# Reading a minibinder's interface with shikimate kinase

The target is shikimate kinase from Bacillaceae: MTDKEKNIYLIGFMGVGKTTIGKQLAEKLNKIFIDLDEYIESKEQRSIKEIFSNNGEVFFRQLESDGLQKLKNESAIIATGGGIVENEQNVNVMKQTGVVIFLNAPFHVLLDRIKHDQSRPLTKGGENGLYKRYYDRLPHYHLAHVHFDTSEQTPDQVCHQIIHHLMYREAEK

The starting design is a 63-residue minibinder: MSEEDYEYALQLVKKIVKYLMEILAGLANGDPSEVSDALEKFLFFVRLLIRRVKKLIEEEKKQ

Backbone model:
Amino acid sequence: MTDKEKNIYLIGFMGVGKTTIGKQLAEKLNKIFIDLDEYIESKEQRSIKEIFSNNGEVFFRQLESDGLQKLKNESAIIATGGGIVENEQNVNVMKQTGVVIFLNAPFHVLLDRIKHDQSRPLTKGGENGLYKRYYDRLPHYHLAHVHFDTSEQTPDQVCHQIIHHLMYREAEK
Amino acid sequence: MSEEDYEYALQLVKKIVKYLMEILAGLANGDPSEVSDALEKFLFFVRLLIRRVKKLIEEEKKQ
Repeated sequence: MTDKEKNIYLIGFMGVGKTTIGKQLAEKLNKIFIDLDEYIESKEQRSIKEIFSNNGEVFFRQLESDGLQKLKNESAIIATGGGIVENEQNVNVMKQTGVVIFLNAPFHVLLDRIKHDQSRPLTKGGENGLYKRYYDRLPHYHLAHVHFDTSEQTPDQVCHQIIHHLMYREAEK
Repeated sequence: MSEEDYEYALQLVKKIVKYLMEILAGLANGDPSEVSDALEKFLFFVRLLIRRVKKLIEEEKKQ
């Protein structure tokens, strides 16, 4: 299976721009964009917030792994939740079924974006909780095939870097 | 209206047709799990198509 037929997975912390960059990348590559959290909500007919409240995080993480398995052969751009990498088997599935791209920015940039986005309530522990979660996840994000910094660049510039990398990767085969 | 926008909608329709065919195959095979899996994907891509078409309509109104 060539990289053109595989999924492209975007991983990274909340606020990094996975949805914006993913949608633009999908348009530029003529691929469908899928938000994995949206897929889970569609399947469950509930919000992720309701799932957490009623069934807890462990249950949600199982839904996340199941959704990833269901979508592994879609040949799509798939944006993932920030915590998907906490289960290393998910990272393995993503690397086996596609190209895994880590989108990153300095924590202070991410925090500023989260604060200005009222659709994303602060998680348990406020800013300190977000800081701990970011740095705990960072080694897992680095298991990706490649990473790109989204600070100080437009989404279009990031997409061009990604596309250039994907073209180089295909040529190496 | 750009051709890229209509081309994206066409890709969604291709997914919808693919999973409709998988629903039919699951029914023919008597496999409820296959039907359920395909139906979930079919409905998801239909919802994406509805959203895309609504976006196209709104963009036409702005022209």

The target's site centers on a hydrophobic patch formed by loop residue I32, strand residue I34 and helical Y39, bordered by the charges of E38, K43, K70 and E74. The binder's first helix lies along target residues N30 to F33 and reaches target E74. Its second helix sets F44 and F45 on the patch and meets the border with charged side chains.

All structures here are predicted, and each verdict on binding comes from a computed assessment of them, with nothing measured. Each trial alters the reference, meaning the best design so far. Residues belong to the binder unless assigned to the target.

## Trial 1: L to M at position 12, F to L at 44

L12 rests on target I32, while F44 spans target I34, E38, Y39 and S42. Can methionine and leucine stand in for them?

The pair is expected to reduce affinity sharply. M12 keeps its predecessor's contact, but L44 holds only target Y39. The missing ring is the likelier cause, although neither substitution is tested alone.

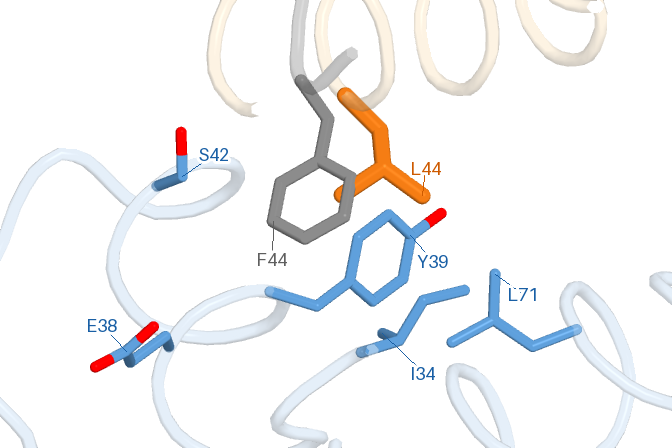
F to L at position 44, with the old side chain gray, the new one orange, and target I34, E38, Y39, S42 and L71 blue. These views use one predicted model apiece and draw its polar contacts as dashes; only those that persist from model to model count as bonds in the text.

## Trial 2: Y to T at position 8, Q to T at 11, D to Q at 37, F to V at 44

Y8 and Q11 hydrogen-bond to the target backbone at F33 and N30, D37 pairs with target K70, and F44 covers the patch. What happens when three side chains shrink and one loses its charge?

Predicted affinity falls steeply, and the binder can no longer be placed reliably. Removing so many polar and hydrophobic anchors together probably leaves too little to orient it.

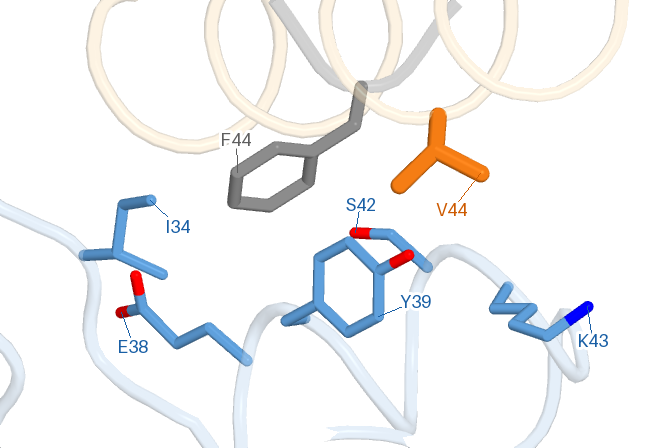
F to V at position 44, with target I34, E38, Y39, S42 and K43.

## Trial 3: E to Y at position 7, Q to K at 11

E7 grazes target N30, while Q11 hydrogen-bonds to it and lies along target N30, K31 and I32. Do tyrosine and lysine make a difference here?

Affinity is expected to stay about level, so the reference stands. Y7 finds no lasting partner, and K11 lies against target N30 and I32 without the hydrogen bonds, suggesting that those bonds are dispensable.

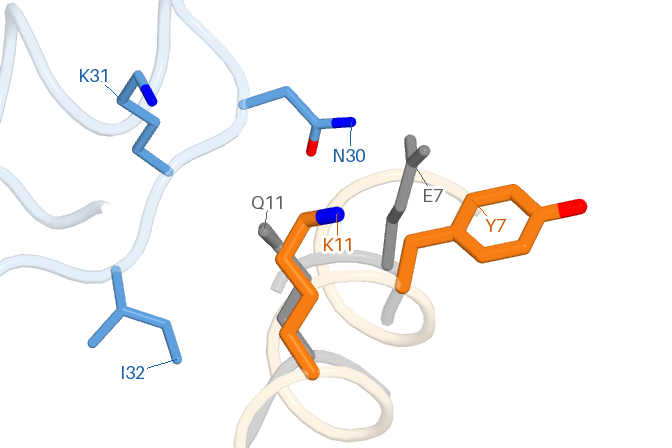
Q to K at position 11 and E to Y at position 7, with target N30, K31 and I32.

## Trial 4: F to L at position 44, F to D at 45

Beside the broad footprint of F44, F45 covers target I32 and I34. Will the patch accept leucine and aspartate in place of the rings?

A large loss of affinity is predicted, with no dependable binding arrangement. Burying a carboxylate against hydrocarbon is costly, which may compound the loss of aromatic surface.

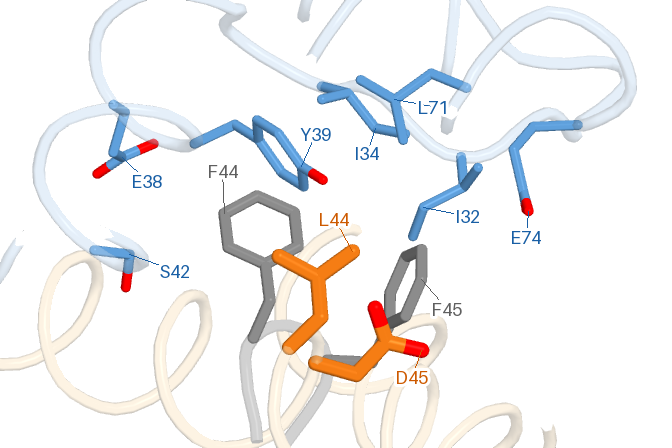
F to L at position 44 and F to D at position 45, with target I32, I34, E38, Y39, S42, L71 and E74.

## Trial 5: E to D at position 7, Y to H at 8, K to M at 41, R to Y at 51

E7 is peripheral, Y8 holds target I32 and F33, K41 engages target K70 and E74, and R51 pairs with target E38. How does replacing all four play out?

The substitutions are expected to reduce affinity greatly. H8 only brushes the target, M41 rests on target E74 without a salt bridge, and D7 and Y51 lack steady partners. New contacts elsewhere, including E40 with target K70, apparently cannot compensate.

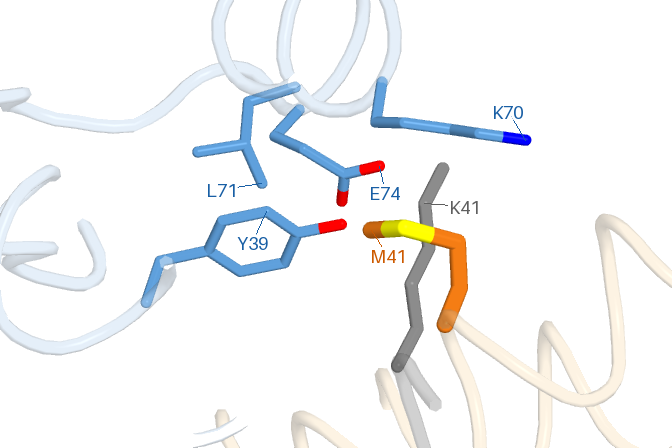
K to M at position 41, with target Y39, K70, L71 and E74.

## Trial 6: K to W at position 41

K41 hydrogen-bonds to the backbone of target K70 and forms a salt bridge with target E74. Would tryptophan suit this spot?

This substitution alone lowers predicted affinity drastically and leaves the binder's placement uncertain. The rigid indole may be too bulky, though this trial cannot separate crowding from the loss of lysine's bonds.

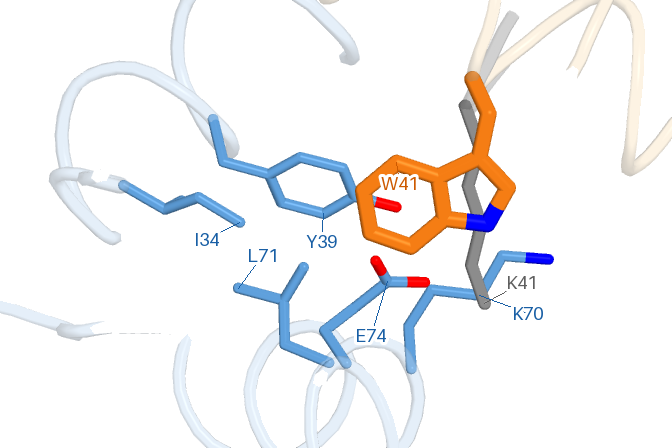
K to W at position 41, with target I34, Y39, K70, L71 and E74.

## Trial 7: R to Y at position 47

R47 makes only glancing contact with target S42. What does tyrosine do in its place?

It is expected to enhance affinity, and this design becomes the reference. Y47 lies against target E38 and hydrogen-bonds to it, while F45 gains contact with target E74. Tyrosine probably suits the glutamate because it offers both a flat packing surface and a hydroxyl donor.

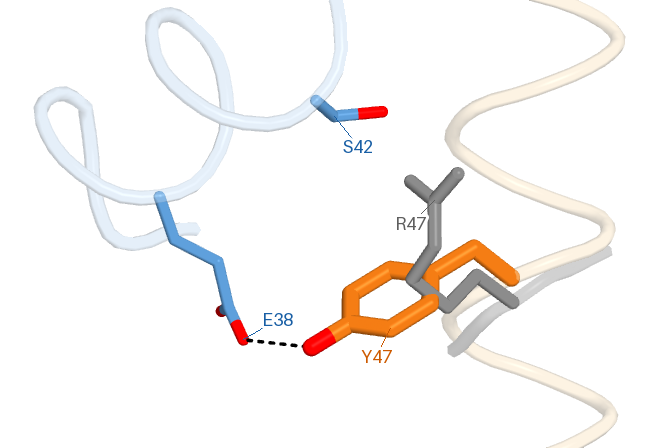
R to Y at position 47, with target E38 and S42.

## Trial 8: Q to M at position 11, F to V at 44, Y to L at 47, L to V at 48

Q11 follows the target's N30 loop, F44 covers the patch, Y47 holds target E38, and L48 skims target I32, F33 and E38. Can four nonpolar, ringless side chains serve instead?

Modelled affinity drops far below the reference, and the binder shifts. M11 now meets target I32 and F33, V44 target Y39 and K43, L47 target S42 and Q45, and V48 target E38. Both Y8 and L12 leave target I32. The two lost rings may have helped hold the helices in register.

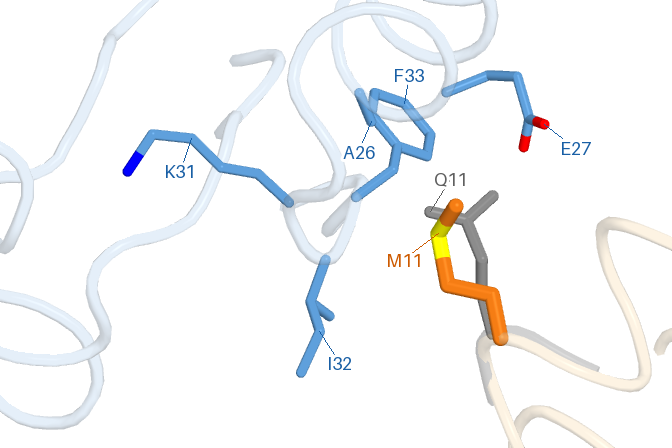
Q to M at position 11, with the old binder overlaid on the new pose beside target A26, E27, K31, I32 and F33.

## Trial 9: E to A at position 4, K to L at 41

E4 has no steady partner, whereas K41 bonds to target K70 and E74. What follows from trading these charges for alanine and leucine?

The trade is expected to enhance affinity, and both substitutions carry forward. L41 settles on target Y39, and D37 adds packing against target K70. Lysine's bonds therefore seem unnecessary, and tryptophan's problem was more likely size. Leucine is the plausible contributor, but A4, though still out of contact, cannot be excluded.

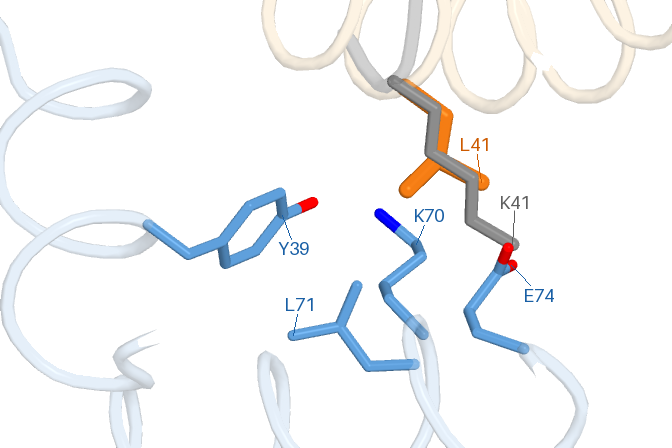
K to L at position 41, with target Y39, K70, L71 and E74.

## Trial 10: L to G at position 20

L20, in the first helix, makes no sustained contact with the target. Does cutting it back to glycine matter?

Predicted affinity is essentially unchanged, and the reference keeps its leucine. G20 is equally out of reach. Glycine generally destabilizes helices, so this result should not be taken as reassurance about folding.

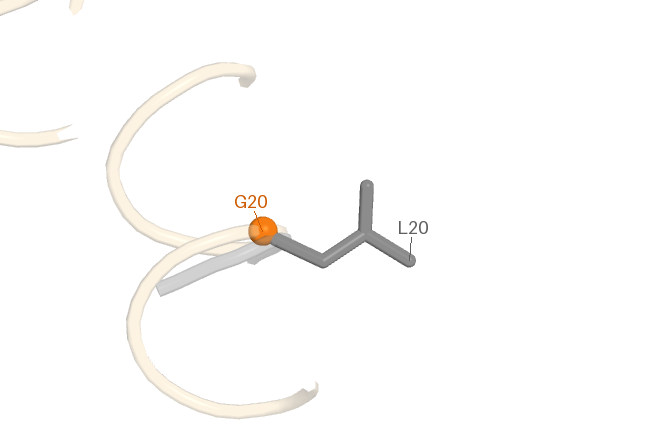
L to G at position 20, with no target residue near enough to draw.

## Trial 11: D to E at position 37, F to Y at 44, L to I at 48, R to Q at 51

D37 and R51 form salt bridges with target K70 and E38, F44 occupies the patch, and L48 skims its edge. Are these mostly conservative substitutions tolerated?

Together they are expected to reduce affinity severely. E37 touches target K70 without the salt bridge, Y44 keeps target I34 and Y39 but loses S42, I48 remains marginal, and Q51 disengages. The two lost charge pairs may explain much of this, despite a new one between E40 and target K43.

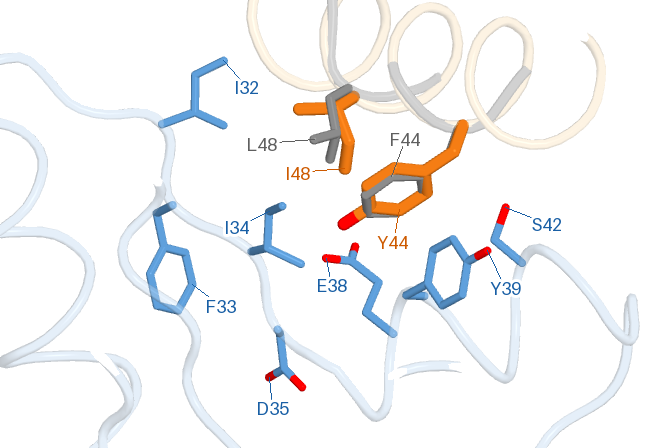
F to Y at position 44 and L to I at position 48, with target I32, F33, I34, D35, E38, Y39 and S42.

## Trial 12: L to A at position 12, Y to F at 19, E to A at 40, R to Q at 51

L12 touches target I32, Y19 hydrogen-bonds to target E74, and E40 and R51 pair with target K70 and E38. What comes of trimming all four?

The prediction is a major loss of affinity. A12 scarcely reaches target I32 and Q51 has no stable partner, while F19 and A40 retain only packing, on target E74 and K43. Several weakened contacts probably add up.

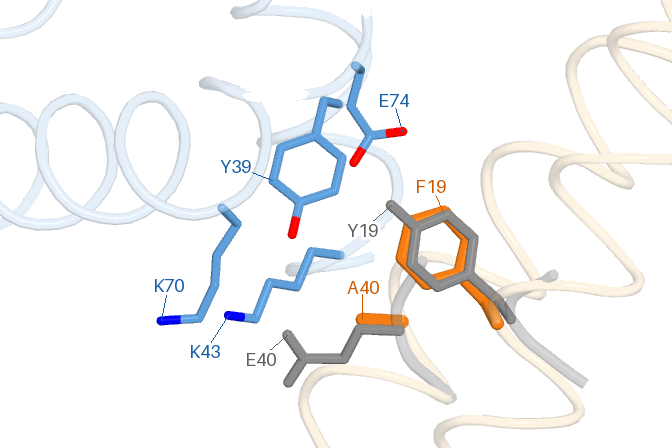
E to A at position 40 and Y to F at position 19, with target Y39, K43, K70 and E74.

## Trial 13: Q to R at position 11, Y to H at 19, E to A at 34, R to K at 51

Q11, Y19 and R51 bond to target N30, E74 and E38 respectively, while E34 has no regular partner. How does this set of exchanges fare?

It is expected to enhance affinity, and all four substitutions enter the reference. R11 keeps the loop packing and backbone bond, H19 the hydrogen bond, and K51 the salt bridge, while A34 stays clear. E40 gains a salt bridge with target K43 and Y47 reaches target S42, but L41 and F45 release target Y39 and I32. Preserving the polar roles may help, though the contacts do not clearly explain the gain.

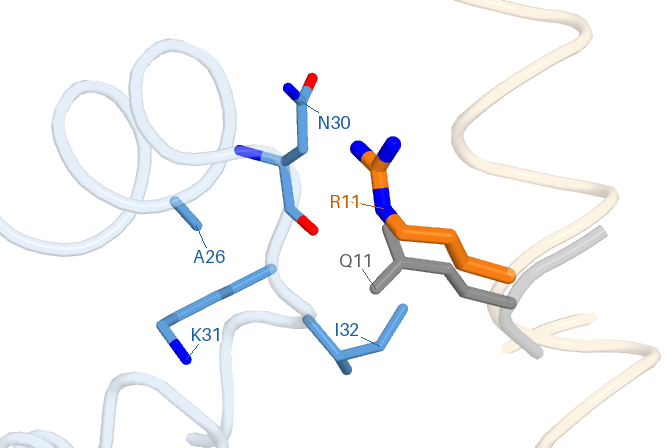
Q to R at position 11, with target A26, N30, K31 and I32.

## Trial 14: Y to F at position 8, E to M at 40

Y8 sits on target I32 and bonds to the backbone of target F33, while E40 bridges target K43 and K70. Can nonpolar residues of similar size do the same work?

Computed affinity declines steeply. F8 loses steady contact altogether, and M40 leans on target K43 with neither salt bridge. The hydroxyl may be what holds the ring in place, but its share cannot be separated from that of the charge.

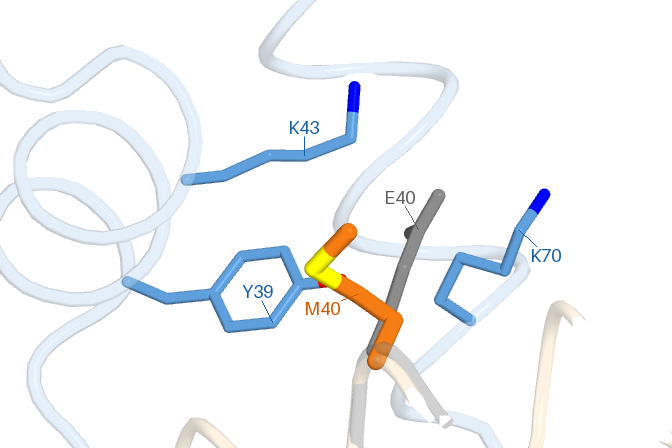
E to M at position 40, with target Y39, K43 and K70.

## Trial 15: E to G at position 7, R to K at 11, L to F at 12, F to I at 45

E7 is free, R11 lines the target's N30 loop, L12 meets target I32, and F45 touches target I34 and E74. What does redistributing their bulk achieve?

It is expected to reduce affinity by a wide margin. G7 grazes target N30, which is also K11's only remaining partner. F12 retains target I32, but I45 hardly reaches the patch. Thinner packing is a likely cause, perhaps worsened by K55 approaching the like charge of target K23.

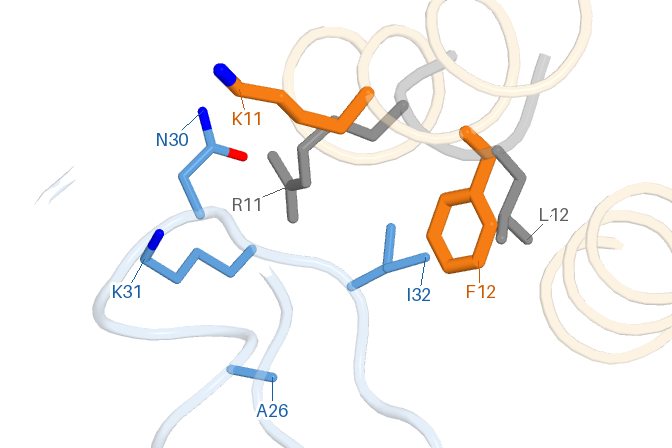
R to K at position 11 and L to F at position 12, with target A26, N30, K31 and I32.

## Trial 16: Y to F at position 8, E to D at 40, F to H at 45, Y to T at 47

Y8 and Y47 hydrogen-bond to target F33 and E38, E40 pairs with two target lysines, and F45 rests on target I34 and E74. Can related side chains take over?

Much weaker binding is predicted. F8 again disengages, the shorter D40 pairs only with target K43, and H45 and T47 make faint contact. Reach and shape seem to matter alongside chemical resemblance.

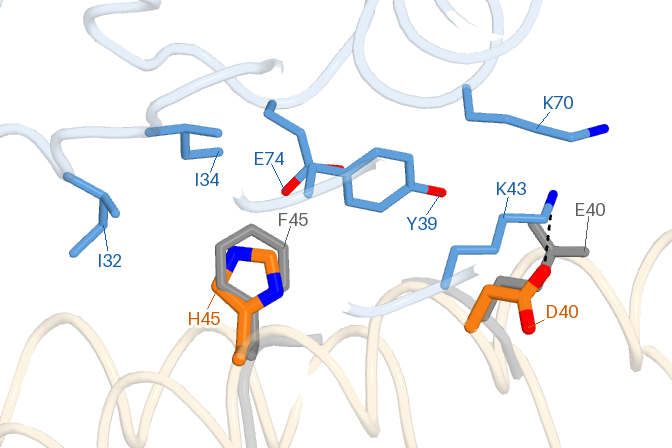
E to D at position 40 and F to H at position 45, with target I32, I34, Y39, K43, K70 and E74.

## The resulting design

The best design overall comes from trial 13: MSEADYEYALRLVKKIVKHLMEILAGLANGDPSAVSDALELFLFFVYLLIKRVKKLIEEEKKQ

It combines the substitutions of trials 7, 9 and 13, giving A4, R11, H19, A34, L41, Y47 and K51. Its interface is modelled with confidence, and its expected affinity is far above that of the starting design.

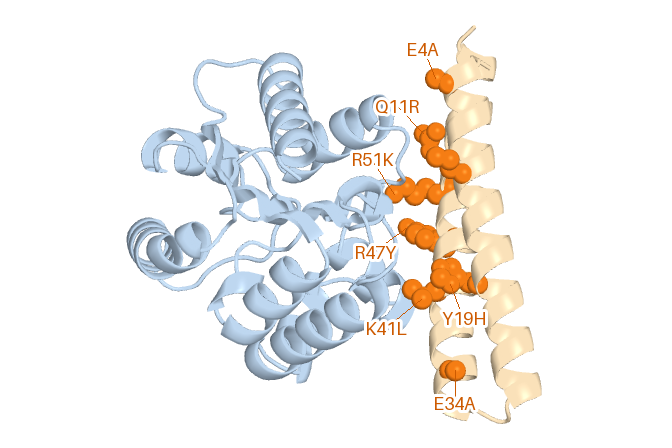
The final complex, with the target pale blue, the binder pale orange, and side chains that differ from the start as orange spheres.

## What this target wants from a binder

The predictions favor phenylalanines at positions 44 and 45 over the patch around target I34, with L12 on target I32. They also favor tyrosines that both pack and hydrogen-bond: Y8 at target I32 and F33, and Y47 at target E38. Only Y47 has its benefit isolated by a single substitution.

Around this core, the favored design places acids at 37 and 40 facing the target's lysines, a positive charge at 51 for target E38, and a long polar side chain at 11 along the target loop. H19 and the never-varied K15 bond to target E74.

The predictions accept leucine at 41 but argue against tryptophan. Less directly, since these changes came in groups, they discourage shrinking the core rings, removing the hydroxyl at 8, and neutralizing positions 40 or 51.